Student: The target is a MarR family transcriptional regulator from Actinomycetes.

Target sequence: MRIARLVRADSSAEIAPHLYSVLTQLEHQPRTATQLADRDRVSGPAMTRTINALQRLDYVSRSADPDDGRHVIVSLTPEGAKTLRRVKRNRDAWMASRLEKLSDQELTVLAEAARILHKIQEE

Starting binder: PSRLIRILYYAIEFIVAVALYTRARRNGDDEEAYSEAKDNALRAARRFANALNGDDDDDDDDDDEEDYAAYYYAKNILFDILYIILVAS

Predicted starting complex, target first:
Amino acid sequence: MRIARLVRADSSAEIAPHLYSVLTQLEHQPRTATQLADRDRVSGPAMTRTINALQRLDYVSRSADPDDGRHVIVSLTPEGAKTLRRVKRNRDAWMASRLEKLSDQELTVLAEAARILHKIQEE
Amino acid sequence: PSRLIRILYYAIEFIVAVALYTRARRNGDDEEAYSEAKDNALRAARRFANALNGDDDDDDDDDDEEDYAAYYYAKNILFDILYIILVAS
């Protein structure tokens, strides 16, 4: 069962959450390995393993920081950017399809839940 | 705890707004209803994004480009959270 579901997720181009997190941080600008580790709240060695995995997939590249040669700048490759767009598109379509099918009554229940949470905050 | 409660209720409001916007876009029957659903989704996204960031800065809200940026930011986070919940279940 789990293997079959994992295979279907792979064919829908799912990426493990920790890999995906790094790709999304690089979408609009390069970042240092330290910045990535801090933002994901993981150790430097753990982030290095993630970056290595992404580099083996050709989704990211490393370069030297022109302002500080000791720092490594991580950037999306064209293949990484293409893959990120595809994964986001597939996730968004999957989620929208599920949300679209909510009935009017189910949406009313959700709206009431939000009202109750708002009431709790005001007390 | 009050910040978490704010995040939760704005997340739910955004879910409802996205569902209604997606439904209105697919139907295409009433251009005014579609436009209103879109505006509601953009507002809900901004409120959710502000709740996530602790109501940091409203000065950036005057531009249409910032409205779409906030929407995609909020949607991206919401869909990540929902995906993790659904996969964990």

Everything said here about structures and binding is computed, not measured.

Does E13D/F79L improve the binder's fit? E13, in helix 1, grazes target A114, while F79, in helix 3, rests against target R91, D92, M95 and L99.

Tutor: No, predicted binding worsens greatly, and no reliable pose emerges. Losing the broad aromatic ring may matter, but the two mutations cannot be separated.

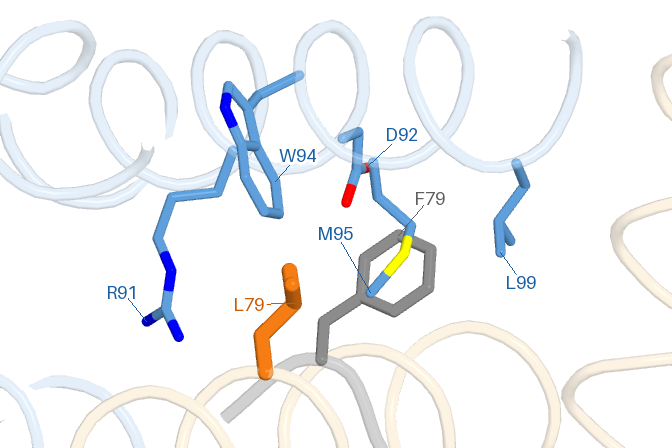
F79L near target R91, D92, W94, M95 and L99, with the old side chain gray, the new one orange and target residues blue. Each close-up shows one of several predicted models, with close polar atoms joined by dashes; the text follows the consensus of the predictions, so the two can differ.

Student: R23, in helix 1, forms a salt bridge with target D104 and hydrogen-bonds to the backbone of L102. Does R23D outperform the starting design?

Tutor: No, it is predicted to underperform, with its placement uncertain. Aspartate probably turns attraction to D104 into repulsion.

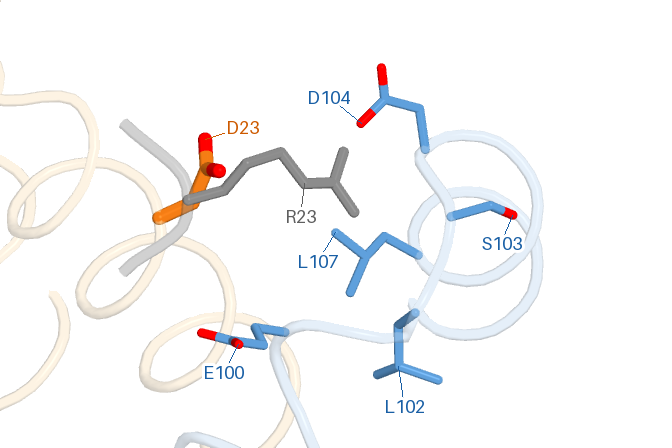
R23D near target E100, L102 and D104.

Student: Does I12Q/L86F bring stronger binding? I12, in helix 1, touches target L110 and A114; L86, in helix 3, touches target W94.

Tutor: No, predicted binding weakens sharply, leaving no trustworthy pose. Polar glutamine may suit that greasy patch poorly, though the bulkier phenylalanine could contribute.

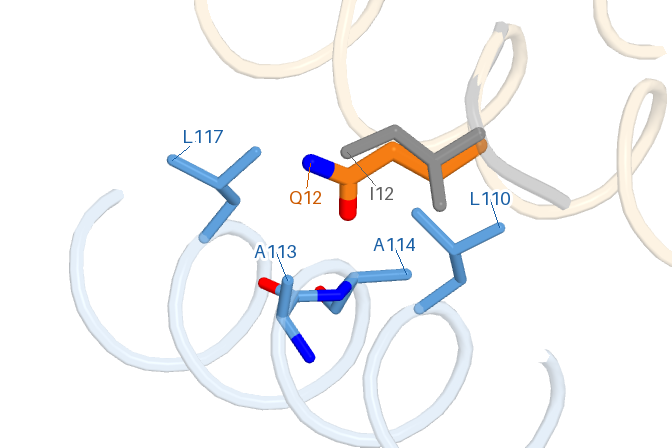
I12Q near target L110 and A114, with the mutant laid onto the earlier pose.

Student: What would you expect from N76H? This helix 3 asparagine hydrogen-bonds to target R91.

Tutor: Weaker binding, likely. The pose is unresolved, so I can only guess that the larger ring fits this polar site badly.

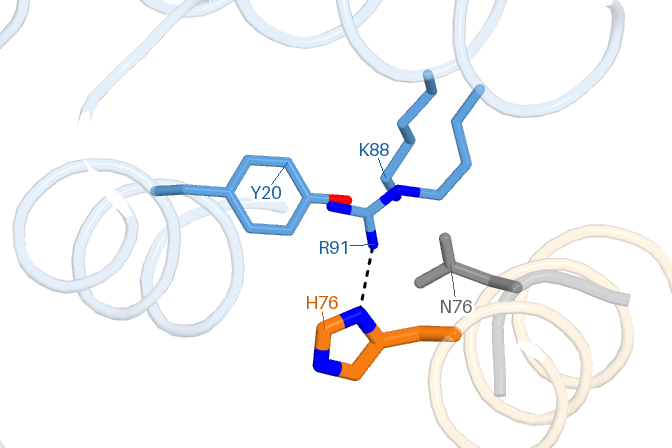
N76H near target Y20, K88 and R91.

Student: T22, in helix 1, lies against target E100. Does T22L push affinity up or down?

Tutor: Up, by prediction, making this the current lead. Leucine meets target A96 instead, plausibly a better nonpolar match, although binder K75 now sits near the like-charged target R91.

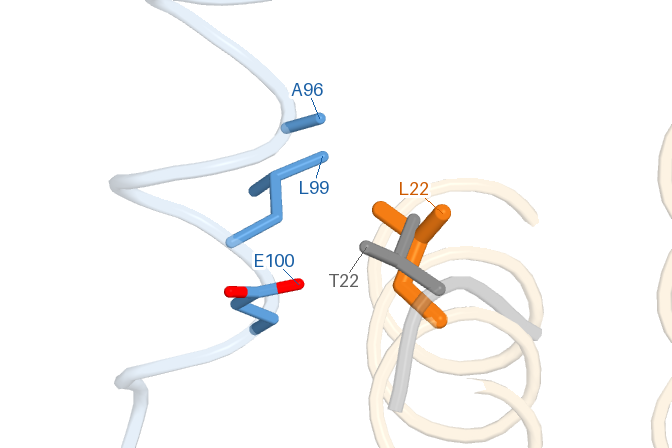
T22L near target A96, L99 and E100.

Student: Does binding survive L86M, at the contact with target W94?

Tutor: Yes, it is predicted to stay about level, and the mutation is not kept. Methionine still touches W94, apparently an adequate hydrophobic substitute.

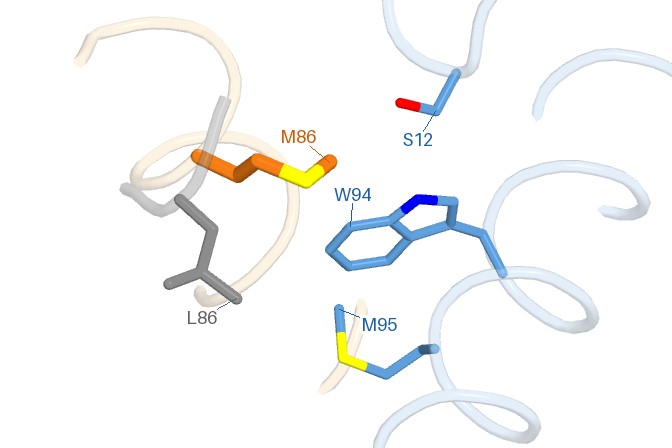
L86M near target W94 and M95.

Student: Does A19L/L86N improve complementarity? A19, in helix 1, sits against target L99, and L86 against W94.

Tutor: No, modelled binding is far worse, with no dependable pose. Leucine may crowd a tight spot, or asparagine may be too polar for W94.

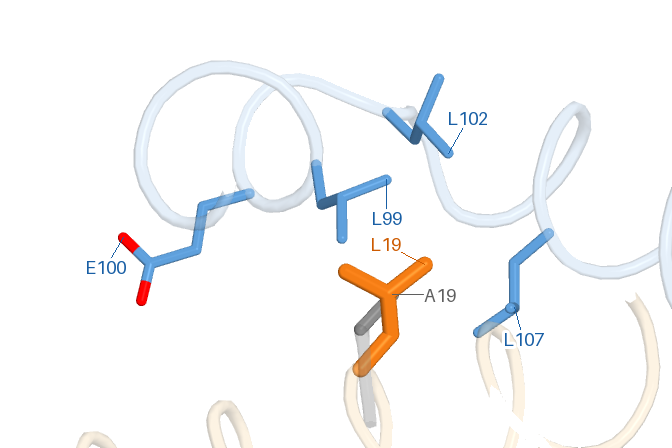
A19L near target L99, E100, L102 and L107.

Student: Is it fair to say Y9R/L22Y beats the current lead? Y9, in helix 1, contacts target A114 and H118, and L22 contacts target A96.

Tutor: Yes, it is predicted to, and both mutations carry forward. R9 keeps those neighbors, adds target L117 and hydrogen-bonds to H118. Y22 spans target A96 and L99. Both seem to extend coverage, so neither gets sole credit.

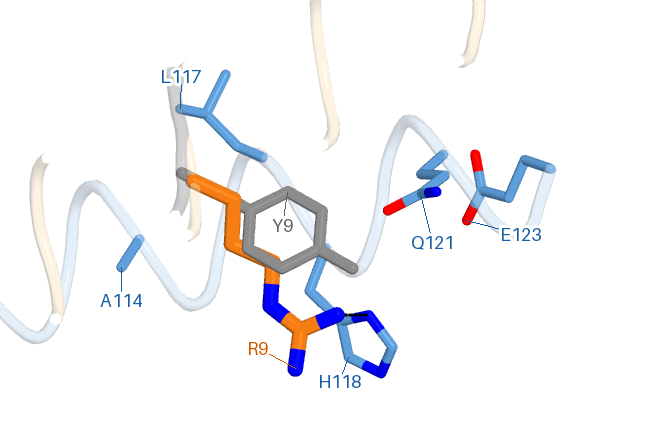
Y9R near target A114, L117, H118 and Q121.

Student: Does I12N/D80E strengthen binding? I12 touches target L110 and A114. D80, in helix 3, hydrogen-bonds to target Y20 and pairs with R91.

Tutor: No, computed binding falls steeply, and the binder cannot be placed reliably. Again a polar residue replaces I12, though lengthening the acid at 80 could also disturb its partners.

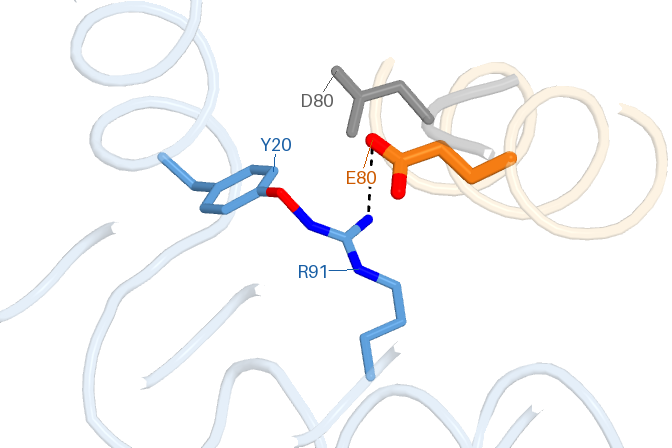
D80E near target Y20 and R91.

Student: What should I expect from N76D/L86I? N76 hydrogen-bonds to target R91, and L86 leans on target W94.

Tutor: Probably stronger binding, and this becomes the current lead. D76 hydrogen-bonds to target Y20, while I86 retains W94. Binder Y22 also gains contact with target M95 and a hydrogen bond to D92, although some R23 and F79 contacts lapse. The benefit may come from this wider adjustment.

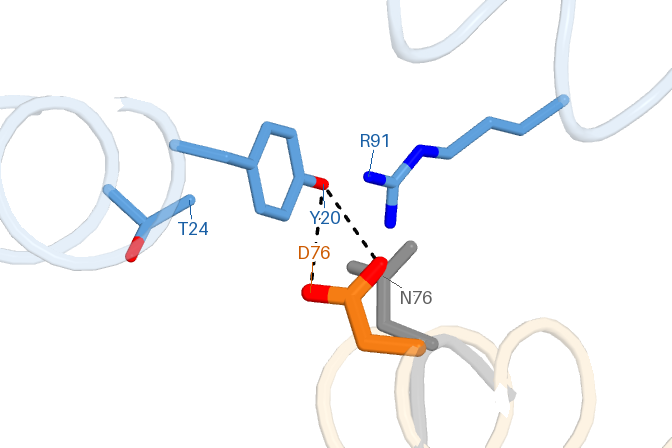
N76D near target Y20, T24 and R91, with the old binder laid onto the new pose.

Student: Which way does S2M/Y83Q move affinity? S2, in helix 1, has no steady partner, and Y83, in helix 3, touches target V7.

Tutor: Neither way, the prediction suggests, so the current lead stands. M2 only brushes target I120 and Q121, and Q83 brushes W94. Both positions may be peripheral.

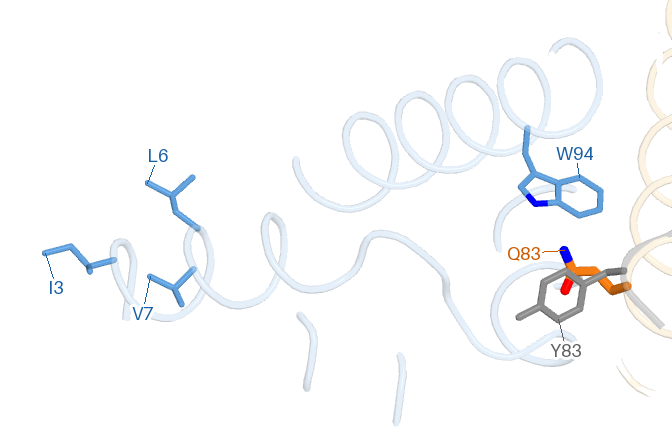
Y83Q near target V7 and W94.

Student: Does binding come through L78E/F79W intact? L78, in helix 3, touches target M95, and F79 covers target R91, W94 and M95.

Tutor: No, it is predicted to weaken. W79 keeps those contacts and adds target E14; E78 still meets M95, but binder K75 loses it. Placing a charge against methionine may be costly, though tryptophan's bulk could be too.

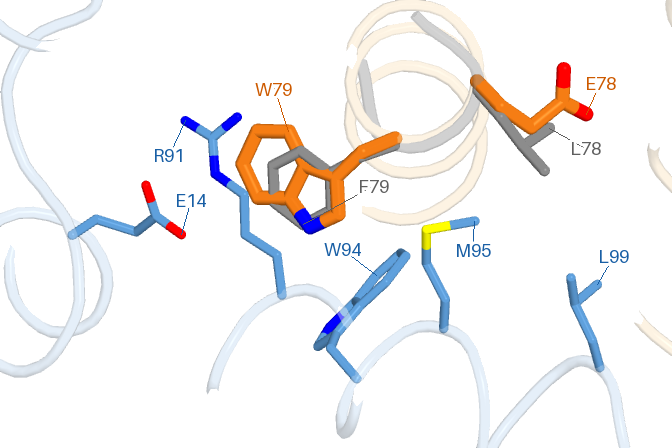
L78E/F79W near target E14, R91, W94 and M95.

Student: Does Y22L/Y83Q improve the fit? Y22 hydrogen-bonds to target D92 and covers M95, A96 and L99; Y83 touches target V7.

Tutor: No, modelled binding worsens. L22 reaches only target A96 and E100, and binder R25 loses its salt bridge to D92. Q83 touches target V7 and W94. Since Y83Q was tolerated alongside S2M, losing Y22 is the likelier cause.

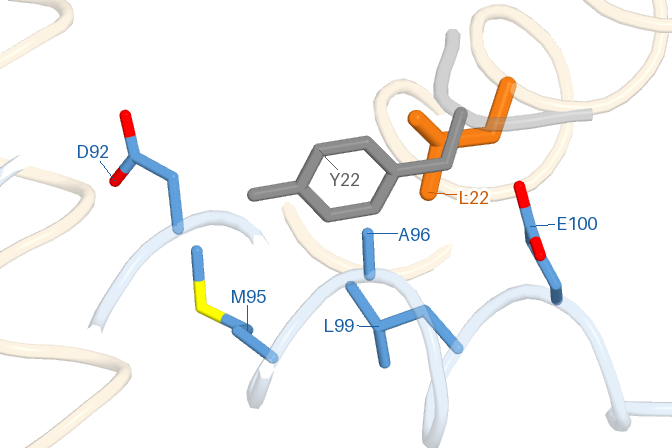
Y22L near target D92, M95, A96, L99 and E100.

Student: Would A19W/F79D outperform the current lead? A19 adjoins target L99, and F79 lies across target R91, W94 and M95.

Tutor: No, it is predicted to underperform badly. W19 adds target L107 and a hydrogen bond to the L99 backbone, but D79 keeps only W94. Stripping the ring from a hydrophobic surface probably hurts, and W19 may also strain the fit.

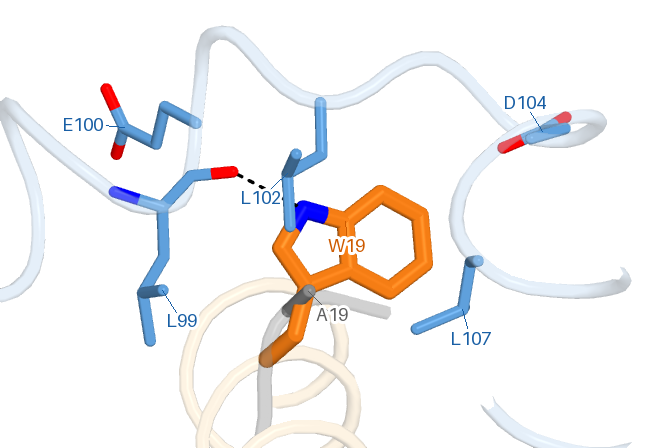
A19W near target L99 and L107.

Student: Does V16I/Y21L tighten binding? Both are in helix 1, where V16 touches target L110 and Y21 has no regular partner.

Tutor: No, predicted binding weakens. I16 adds target A111 and L21 stays unengaged, but binder Y22 loses target D92 and M95. A local gain may be unsettling better contacts elsewhere.

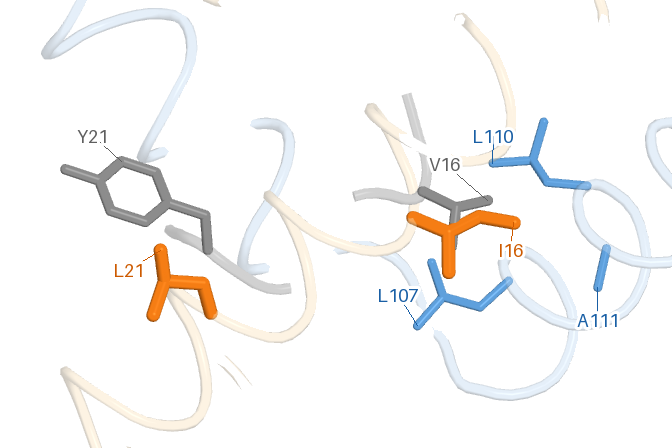
V16I/Y21L with target L107, L110 and A111.

Student: What would R6T/R23M do? R6, in helix 1, touches target Q121; R23 touches target E100 and pairs with D104.

Tutor: Expect weaker binding. T6 hydrogen-bonds to Q121, and M23 contacts target E100, L102 and L107. These seemingly cannot offset losing the salt bridge and Y22's hold on target D92 and M95.

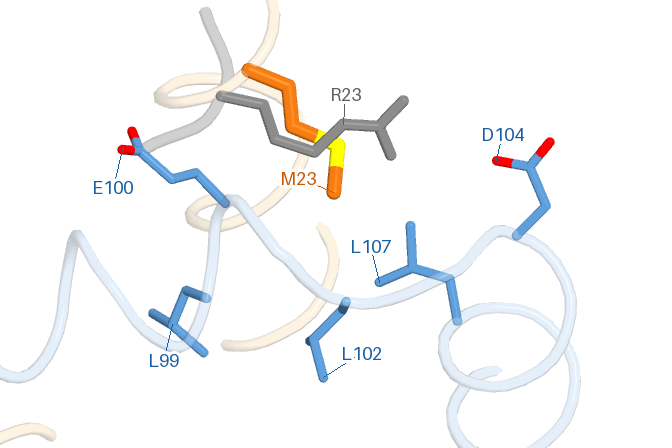
R23M near target E100, L102, D104 and L107.

Student: Does L8F/L82I raise or lower affinity? L8, in helix 1, meets target L117, and L82, in helix 3, meets target W94, M95 and L99.

Tutor: Lower, by prediction. The pose shifts, F8 only skims L117, I82 keeps just M95, and binder Y22 again loses target D92 and M95. Shape seems to matter as well as hydrophobicity.

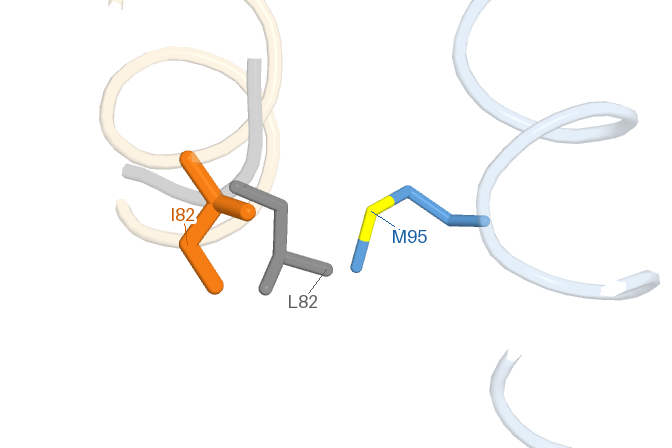
L82I near target M95, with the old binder laid onto the new pose.

Student: Does binding withstand L20F/Y22E? L20, in helix 1, touches target L107, and Y22 stretches across target D92, M95, A96 and L99.

Tutor: No, computed binding weakens. F20 retains L107, but E22 keeps only A96. Glutamate lacks the ring and may be repelled by the target's nearby acids, though F20's share is unknown.

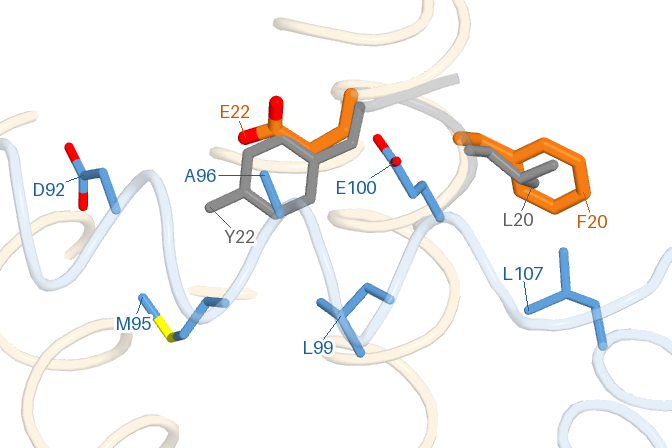
L20F/Y22E near target D92, M95, A96, L99 and L107.

Student: Does I84A improve complementarity? This helix 3 isoleucine has no lasting target contact.

Tutor: No, predicted binding is essentially unchanged, and the current lead stays. Alanine makes no steady contact either, which probably explains it.

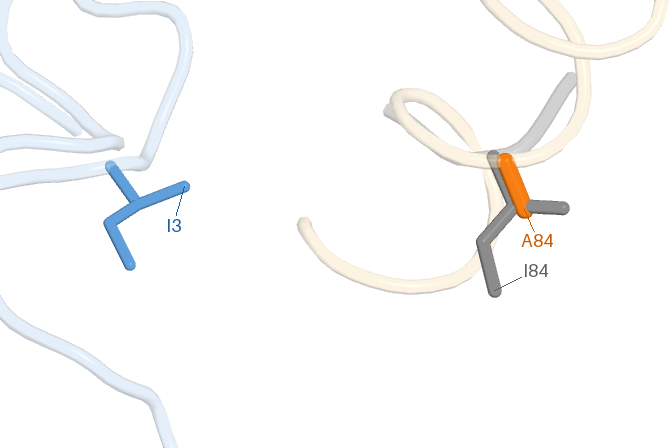
I84A near target I3.

Student: Which design is best overall, and what does this target want?

Tutor: The best carries Y9R/T22Y/N76D/L86I. It is predicted to bind far better than the start, with a confidently modelled interface.

Final binder: PSRLIRILRYAIEFIVAVALYYRARRNGDDEEAYSEAKDNALRAARRFANALNGDDDDDDDDDDEEDYAAYYYAKDILFDILYIIIVAS

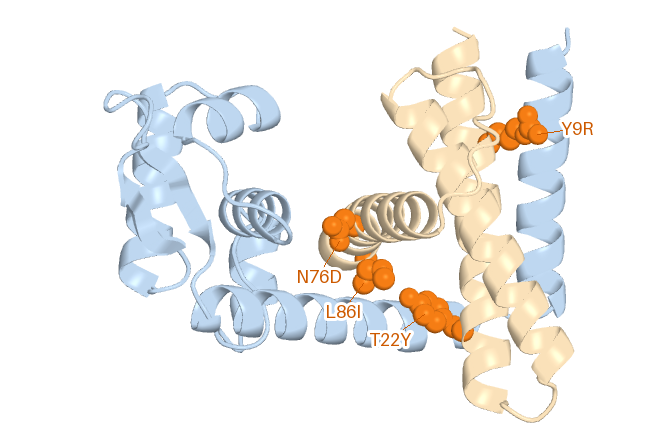
The final complex, with the target pale blue, the binder pale orange and the changed side chains as orange spheres.

Tutor: The predictions favor a hydrophobic core edged by matched polar groups. On binder helix 1, that means nonpolar L8, I12, V16 and L20 along target L107 to L117, and a small A19 against target L99. R9 reaches target H118, Y22 covers target M95, A96 and L99 while hydrogen-bonding to D92, and positive R23, R25 and R26 meet the target's acids.

On helix 3, they favor L78, F79 and L82 around target W94 and M95, a short polar residue such as aspartate at 76 by target Y20, and leucine, methionine or isoleucine at 86. Positions 2, 83 and 84 look tolerant.

They disfavor an acid at 23 and histidine at 76. Less certainly, because these mutations came in pairs, they disfavor polar residues at 12, acids at 22, 78 or 79, bulk at 19, and swaps that loosen Y22's contacts.